# Side-chain substitutions in a nanobody against YhbY

The target is the ribosome assembly RNA-binding protein YhbY from Pseudomonadota.

Target sequence: MAARKPLTSEDKKRLRGIGHDLKPIVTIGGNGVTEGVLAELDRALTDHELIKLKIAAGERDDRQPVIDYVTAETRCELVASIGKIALLYRRNPKADPKKSNVR

Starting nanobody sequence: QLQLVESGGGLVQAGGSMRLSCAASGTLVVIYMGWHRQAPGKQRELVARISRRVTDYDDSVKGRFTISRDNTKNTVYLQMNSLKVEDTAVYYCAAIAGTSRYSDSLKVYWGQGTQVTVSS

Modelled complex:
């Protein structure tokens, strides 16, 4: 099994550029990070590879631990965050080019 | 309810070492813990994180800092070696916890912070 290469600063810069115009497709609301939310994140990352997550509920300082937890659970990378939005990336070599935001 | 208490901070010379502890008390199941830091005038940032699946570090501390967890004491540690003036900050422990790992209401808990000052 080939080891996954970490994102470089150049990779993150490219992904931020692509992500600028994306709309959030997964939201964490008042119920927090449920198993349903994690499953939705996993499917979105599998299909699109690069997505925006909106963290709509909770205190401002809680957003970073939430992001840290969901990236750990879904094995994705945080590319950037601003306000309530986190830009998340997970490479899928088998992604459908029509669904992926990075192909 | 969960309470997090950080300890171990203080003054250290550049090149030195320091170990921070974060003890969790209460009845909740802790499923994720992380160390964050906030330097004056800057936003709080992740330093290191630990869960069942991942142990990971910010690039600025890789090779110098080590996070570890002692589940029998419900405590997380941050071993900081080769400290730099740039590491000066208030260090906060954060946890995600609920009544079970599969709880529909997992919440974030923060400690009060411990100051680390690295002098040249």
């Amino acid at each position: 099994m080939a080891a996954r290469k970490p994102l470089t600063s150049e990779d993150k810069k490219r992904l931020r550029g692509i992500g600028h115009d994306l709309k959030p497709i997964v939201t964490i609301g008042g119920n927090g990070v449920t198993e349903g939310v994690l499953a939705e994140l996993d499917r979105a990352l599998t299909d699109h590879e690069l997505i925006k997550l909106k963290i709509a509920a909770g205190e401002r300082d809680d957003r970073q631990p939430v992001i840290d937890y969901v990236t750990a659970e879904t094995r994705c990378e945080l590319v950037a965050s601003i306000g309530k939005i986190a830009l998340l990336y997970r490479r899928n070599p088998k992604a459908d080019p029509k669904k992926s935001n990075v192909r | 309810q969960l309470q997090l208490v950080e300890s171990g901070g203080g003054l250290v010379q550049a090149g030195g070492s320091m170990r921070l502890s974060c003890a969790a008390s209460g009845t909740l199941v802790v499923i994720y813990m992380g160390w964050h830091r906030q330097a004056p005038g800057k936003q709080r940032e992740l330093v290191a994180r630990i869960s069942r699946r991942v142990t990971d570090y910010d690039d600025s501390v890789k090779g110098r800092f080590t996070i570890s967890r002692d589940n029998t004491k419900n405590t997380v540690y941050l071993q900081m070696n080769s400290l730099k003036v740039e590491d000066t900050a208030v260090y906060y422990c954060a946890a995600i916890a609920g009544t079970s790992r599969y709880s529909d209401s997992l919440k974030v808990y923060w400690g009060q912070g411990t100051q680390v000052t690295v002098s040249s």

Every structure here is predicted, and every binding outcome is computed from those structures rather than measured.

## Val108 to Ala

Replacing Val108 with Ala in the binder's CDR3 raises predicted affinity sharply. Both side chains lie against target Asp62 and Pro65, but with alanine, binder Ile96 also reaches target Val66, and binder Trp110 gains a hydrogen bond to the backbone of target Asp61. The smaller residue probably lets its neighbours settle closer to the helix. This variant becomes the parent sequence.

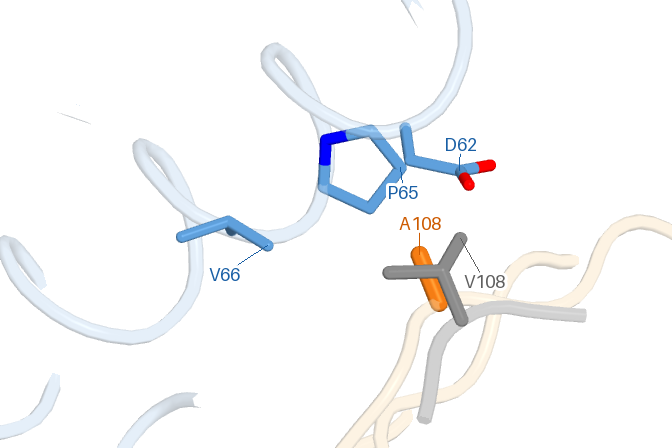
Val108 to Ala, with the old side chain in gray, the new one in orange, and target Asp62, Pro65 and Val66 in blue. In every panel, a dashed line is a polar contact in that particular model; only those that persist from model to model count as bonds in the text.

## Tyr32 to His

Predicted affinity falls when Tyr32 in CDR1 becomes His. The imidazole meets target Asp68 and Tyr69 just as tyrosine does, and binder Trp110 gains a hydrogen bond to target Asp62, so the contacts alone do not explain the loss. A smaller, more polar ring may cover this surface less well. Tyr32 stays.

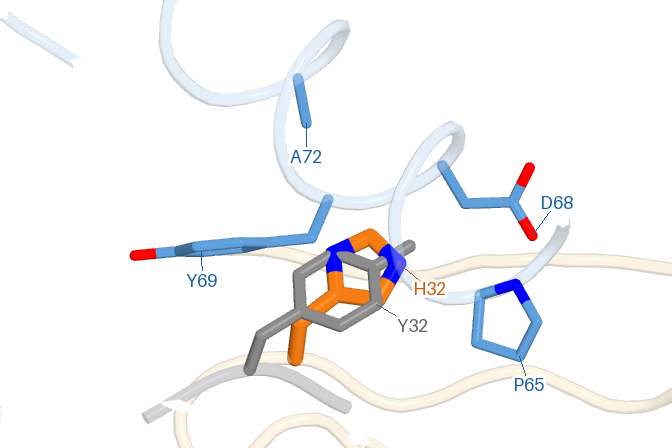
Tyr32 to His beside target Pro65, Asp68, Tyr69 and Ala72.

## Ile31 to Lys

With the CDR1 substitution Ile31 to Lys, predicted affinity rises. Either residue rests on target Tyr69, and the only new feature elsewhere, binder Arg53 nearing the like-charged target Arg75, is unlikely to help. Lysine may preserve the packing through its methylene chain while bringing a positive charge toward an acidic face, although no salt bridge appears. Lys31 joins the parent sequence.

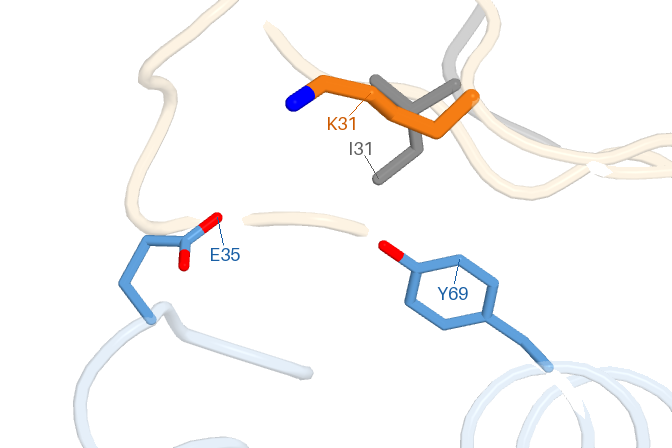
Ile31 to Lys with target Glu35 and Tyr69.

## Arg53 to Leu and Ser105 to His

This variant combines Arg53 to Leu in CDR2 with Ser105 to His in CDR3, and its predicted affinity rises. Leu53 still lies against target Glu73, losing both a backbone hydrogen bond to target Arg75 and the positive charge beside it. Binder Arg52 now forms a salt bridge with that same Glu73.

Where Ser105 bonds to the backbone of target Asn31, His105 leans on that residue and makes a main-chain hydrogen bond with target Val33. Relief of repulsion and backbone pairing are both plausible causes, and their shares cannot be separated. Both substitutions are carried forward.

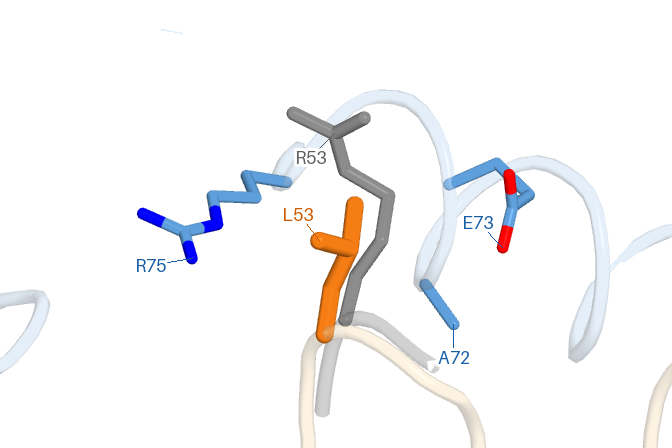
Arg53 to Leu near target Ala72, Glu73 and Arg75.

## Ile96 to Val

Shortening Ile96 to Val in CDR3 lowers predicted affinity. Isoleucine spans target Pro65, Val66 and Tyr69, whereas valine no longer reaches Val66. The missing methylene group probably leaves this hydrophobic patch incompletely filled, and the parent sequence keeps isoleucine.

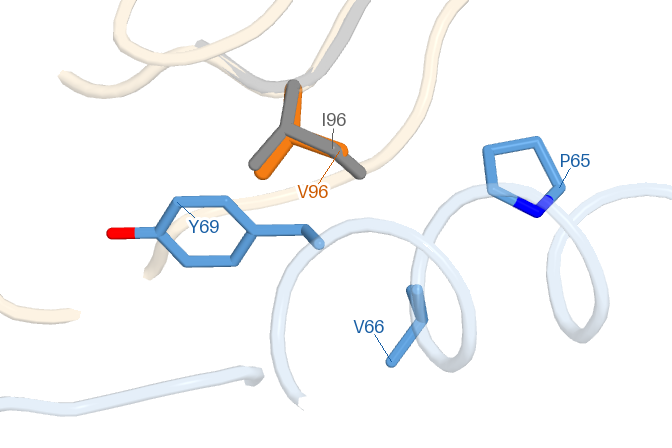
Ile96 to Val against target Pro65, Val66 and Tyr69.

## Lys31 to Asn

Changing Lys31 to Asn in CDR1 brings a steep fall in predicted affinity. Contact with target Tyr69 persists and binder Tyr32 gains one with target Ala72, so no lost interaction accounts for the result. Asparagine lacks both the charge of lysine and the aliphatic surface that lysine shares with isoleucine, and either could matter. Lys31 is retained.

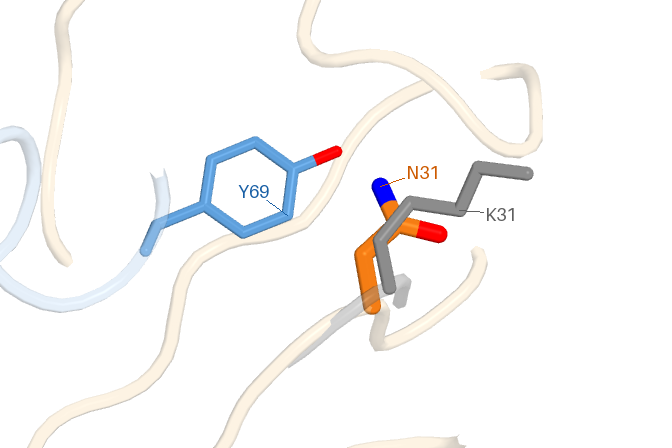
Lys31 to Asn next to target Tyr69.

## Tyr32 to Phe and Arg49 to Lys

When Tyr32 to Phe in CDR1 accompanies Arg49 to Lys in CDR2, predicted affinity falls sharply. Phe32 keeps the contacts with target Asp68 and Tyr69 and adds Ala72. Lys49 preserves arginine's hydrogen bonds to target Thr71 and the Asp68 backbone, but its packing moves from Ala72 to Asp68.

Elsewhere, binder Arg52 loses its salt bridge with target Glu73, while binder His105 gains a hydrogen bond to the backbone of target Asn31. The missing hydroxyl, the missing guanidinium or both may be responsible for the fall. Neither substitution is kept.

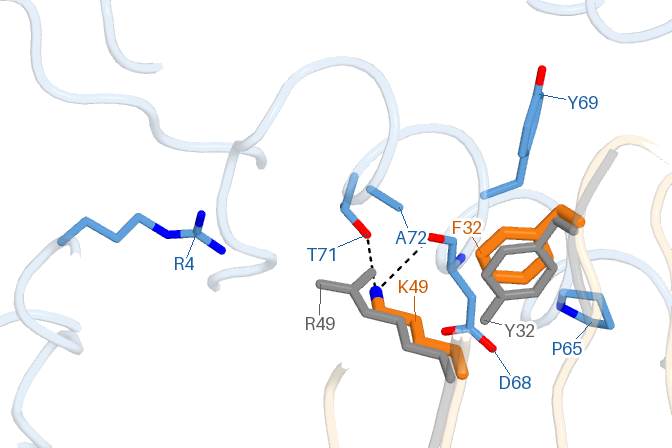
Tyr32 to Phe and Arg49 to Lys among target Arg4, Pro65, Asp68, Tyr69, Thr71 and Ala72.

## Leu106 to Asn and Ala108 to His

Two CDR3 substitutions, Leu106 to Asn and Ala108 to His, together lower predicted affinity greatly. In the parent sequence, Leu106 touches target Val33 and Tyr69 and pairs with the Val33 backbone, while Ala108 sits against target Asp62 and Pro65. The variant docks differently, with Asn106 hydrogen-bonded to target Gln64 and His108 lacking a stable partner. Lost hydrophobic surface at 106 or crowding at 108 could each displace the loop. The parent sequence stands.

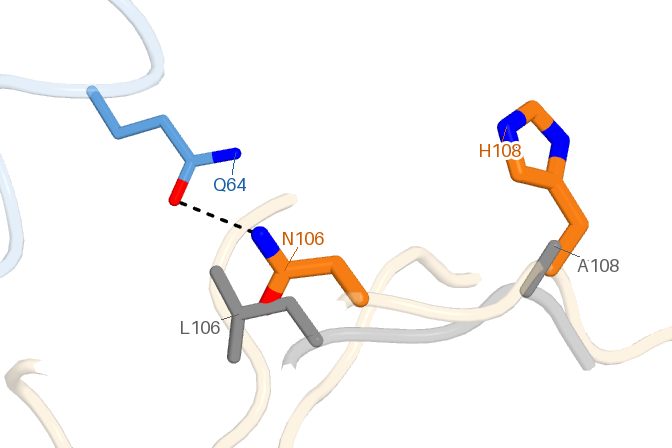
Leu106 to Asn and Ala108 to His near target Gln64, with the old binder superimposed on the new pose.

## Tyr32 to Leu

Substituting Leu for Tyr32 in CDR1 makes predicted affinity fall steeply. Leucine contacts target Ala72 as well as Asp68 and Tyr69, but the binder shifts. Its framework residues His36 and Leu46 come away from target Gln64 and Asp68, respectively, and its Arg52 parts from target Glu73. The flat tyrosine ring, which is kept, may help set the orientation on which those contacts depend.

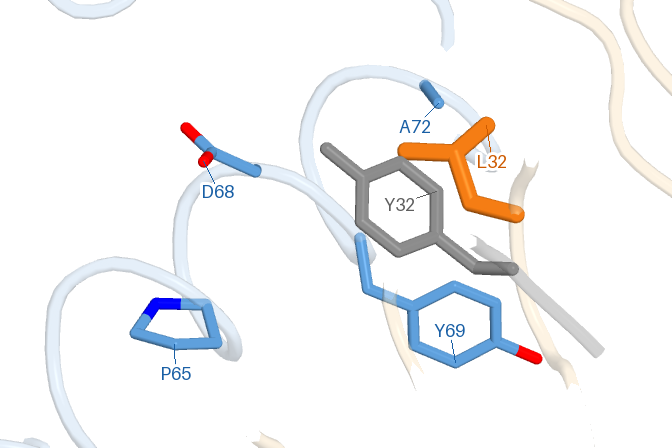
Tyr32 to Leu with target Pro65, Asp68, Tyr69 and Ala72.

## Leu106 to Ile

Predicted affinity falls on changing Leu106 to Ile in CDR3. Isoleucine still touches target Val33, but loses the main-chain hydrogen bond to it and the contact with target Tyr69. Since the two residues are isomers, shape is the likely cause: branching next to the backbone may alter both reach and loop geometry. Leucine remains.

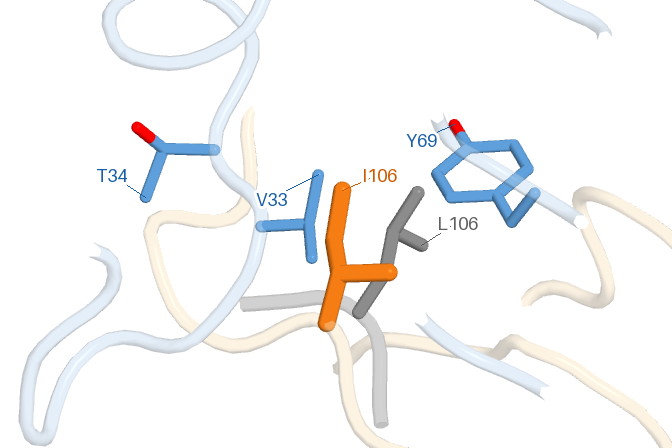
Leu106 to Ile beside target Val33, Thr34 and Tyr69.

## Val54 to Asp

The CDR2 substitution Val54 to Asp causes a large fall in predicted affinity. Valine's contact with target Ala72 gives way to a salt bridge with target Arg4. Binder Asp104 also meets target Thr34, and binder His105 bonds to the backbone of target Asn31. These gains apparently cannot repay the loss of nonpolar packing and the cost of placing a carboxylate near an acidic helix. Val54 is kept.

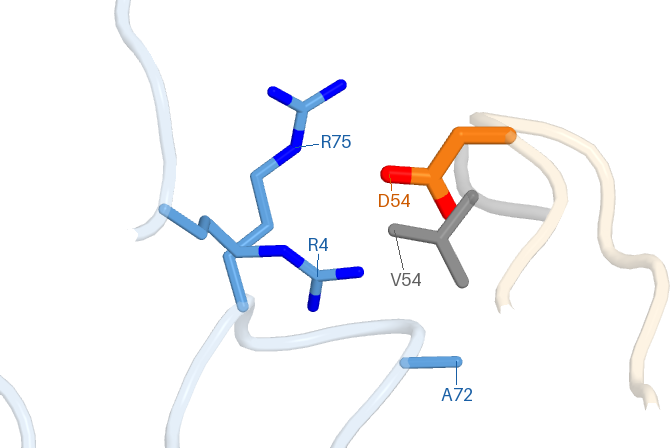
Val54 to Asp with target Arg4, Ala72 and Arg75.

## Leu53 to Asp

At the adjacent CDR2 position, Leu53 to Asp lowers predicted affinity. Leucine rests against target Glu73, whereas aspartate makes no lasting contact. Target Arg75 might seem to invite an acidic partner, but the short carboxylate is probably repelled by Glu73 and offers little surface for packing. The parent sequence is unchanged.

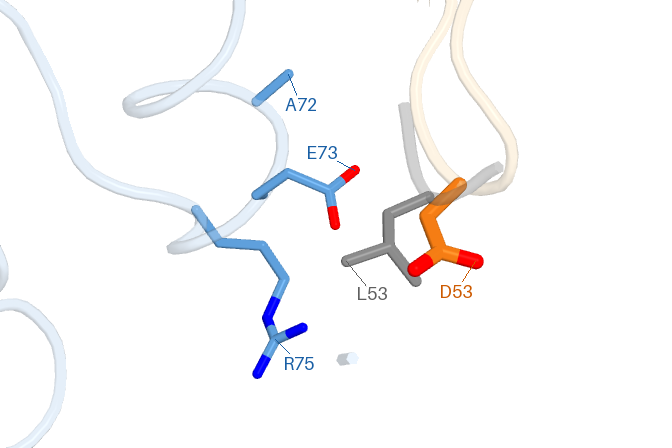
Leu53 to Asp near target Ala72, Glu73 and Arg75.

## Leu53 to Ala and Tyr102 to Phe

With Leu53 to Ala in CDR2 and Tyr102 to Phe in CDR3, predicted affinity falls. Ala53 only grazes target Ala72, Glu73 and Arg75, and Phe102 loses tyrosine's already faint contact with target Glu35. Binder Asp104 gains a hydrogen bond to the backbone of that glutamate. Reduced packing at 53 would fit the aspartate result, but a contribution from 102 cannot be excluded. Both substitutions are set aside.

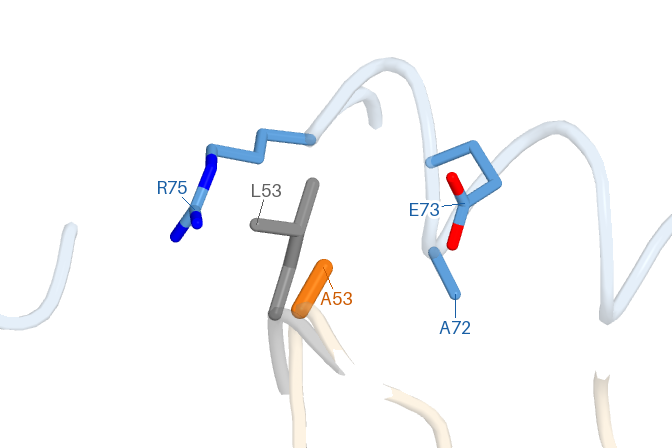
Leu53 to Ala alongside target Ala72, Glu73 and Arg75.

## His105 to Gly

Changing His105 to Gly in CDR3 raises predicted affinity. Histidine's packing against target Asn31 and its main-chain bond with target Val33 are replaced by a main-chain hydrogen bond with Asn31. Glycine can adopt backbone angles that other residues disfavor, which may let the two loops fit together with less strain. Gly105 enters the parent sequence.

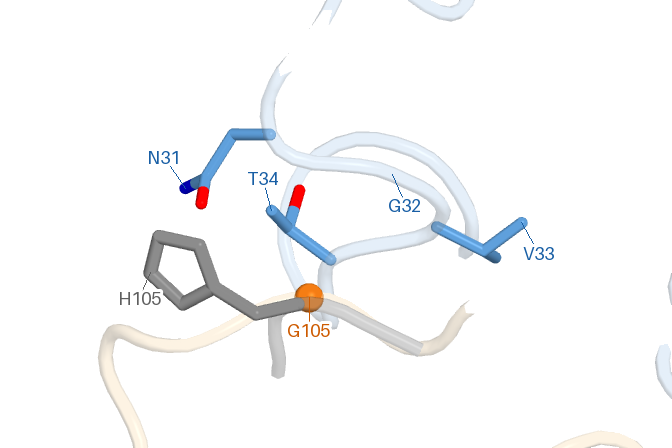
His105 to Gly beside target Asn31, Gly32, Val33 and Thr34.

## Tyr32 to Asn and Ile96 to Ala

Pairing Tyr32 to Asn in CDR1 with Ile96 to Ala in CDR3 sends predicted affinity sharply down. The binder takes a different pose, in which Asn32 leaves target Asp68 and Tyr69 and merely brushes Pro65. Ala96 holds none of isoleucine's contacts with target Pro65, Val66 and Tyr69. Shrinking both residues probably removes much of the interface's nonpolar core, and neither change is adopted.

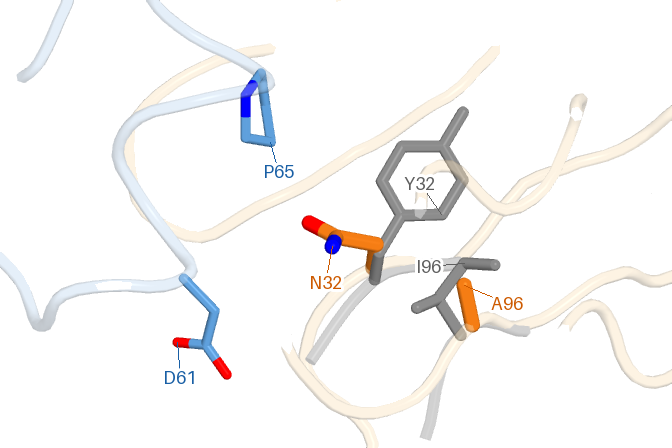
Tyr32 to Asn and Ile96 to Ala near target Asp61 and Pro65, with the old binder overlaid on the new pose.

## Arg52 to Tyr

For Arg52 to Tyr in CDR2, predicted affinity falls. The salt bridge with target Glu73 disappears, and tyrosine finds no consistent contact in its place. This suggests that the position contributes through charge, which a large neutral ring cannot supply. Arginine stays.

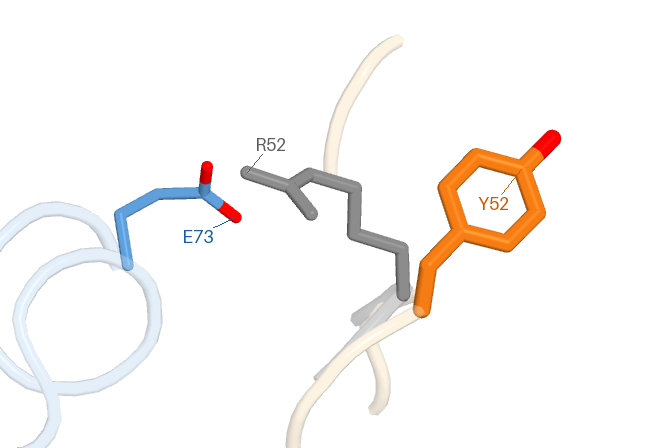
Arg52 to Tyr with target Glu73.

## Ile96 to Phe

Enlarging Ile96 to Phe in CDR3 lowers predicted affinity greatly. The variant cannot be placed reliably on the target, so its contacts are unknown. A rigid aromatic ring may be too bulky for the space that isoleucine occupies among target Pro65, Val66 and Tyr69. Ile96 is retained.

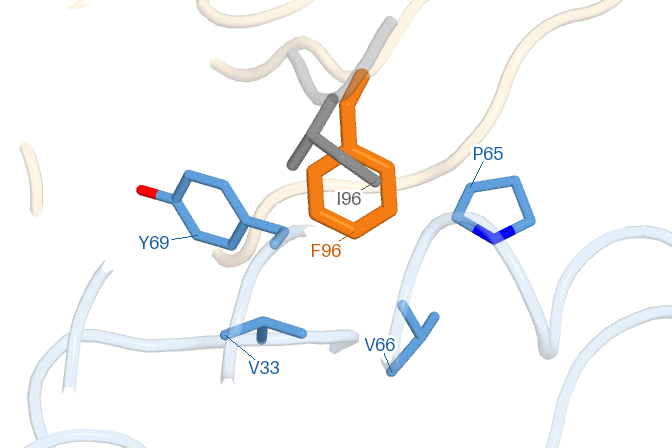
Ile96 to Phe with target Val33, Pro65, Val66 and Tyr69.

## The resulting design

The best design of the series is the variant produced by His105 to Gly. Relative to the start it carries Ile31 to Lys, Arg53 to Leu, Ser105 to Gly and Val108 to Ala. Its predicted affinity is far higher, and its interface is modelled with confidence.

Final sequence: QLQLVESGGGLVQAGGSMRLSCAASGTLVVKYMGWHRQAPGKQRELVARISRLVTDYDDSVKGRFTISRDNTKNTVYLQMNSLKVEDTAVYYCAAIAGTSRYSDGLKAYWGQGTQVTVSS

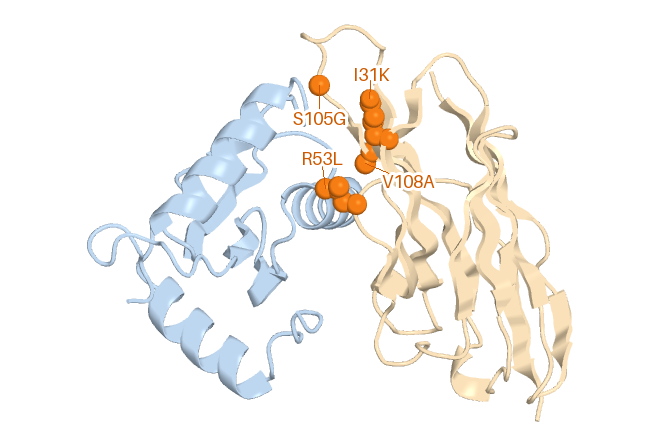
The final complex, with the target in pale blue, the binder in pale orange and the side chains that differ from the start as orange spheres.

## What YhbY asks of a binder

The predictions favor closely fitted packing along the target helix from Asp61 to Glu73, centred on Pro65 and Tyr69. Binder position 96 does best with isoleucine, ahead of a smaller or larger hydrophobe, and position 32 with tyrosine. Lysine is preferred at 31, and a small alanine at 108 appears to let binder Ile96 and Trp110 seat well.

At the helix's C-terminal end, the favored CDR2 combines positive and nonpolar residues. Arg49 supplies hydrogen bonds and Arg52 pairs with target Glu73, while Leu53 and Val54 cover target Glu73 and Ala72. Against the target loop from Gly30 to Val33, the models favor backbone hydrogen bonding, with glycine at binder position 105 and leucine at 106.

The predictions argue against aspartate at 53 or 54, asparagine at 31, branching next to the backbone at 106 or 108, and replacing Tyr32 or Arg52. An added salt bridge or a seemingly conservative exchange is no assurance of higher predicted affinity when the surrounding fit is disturbed.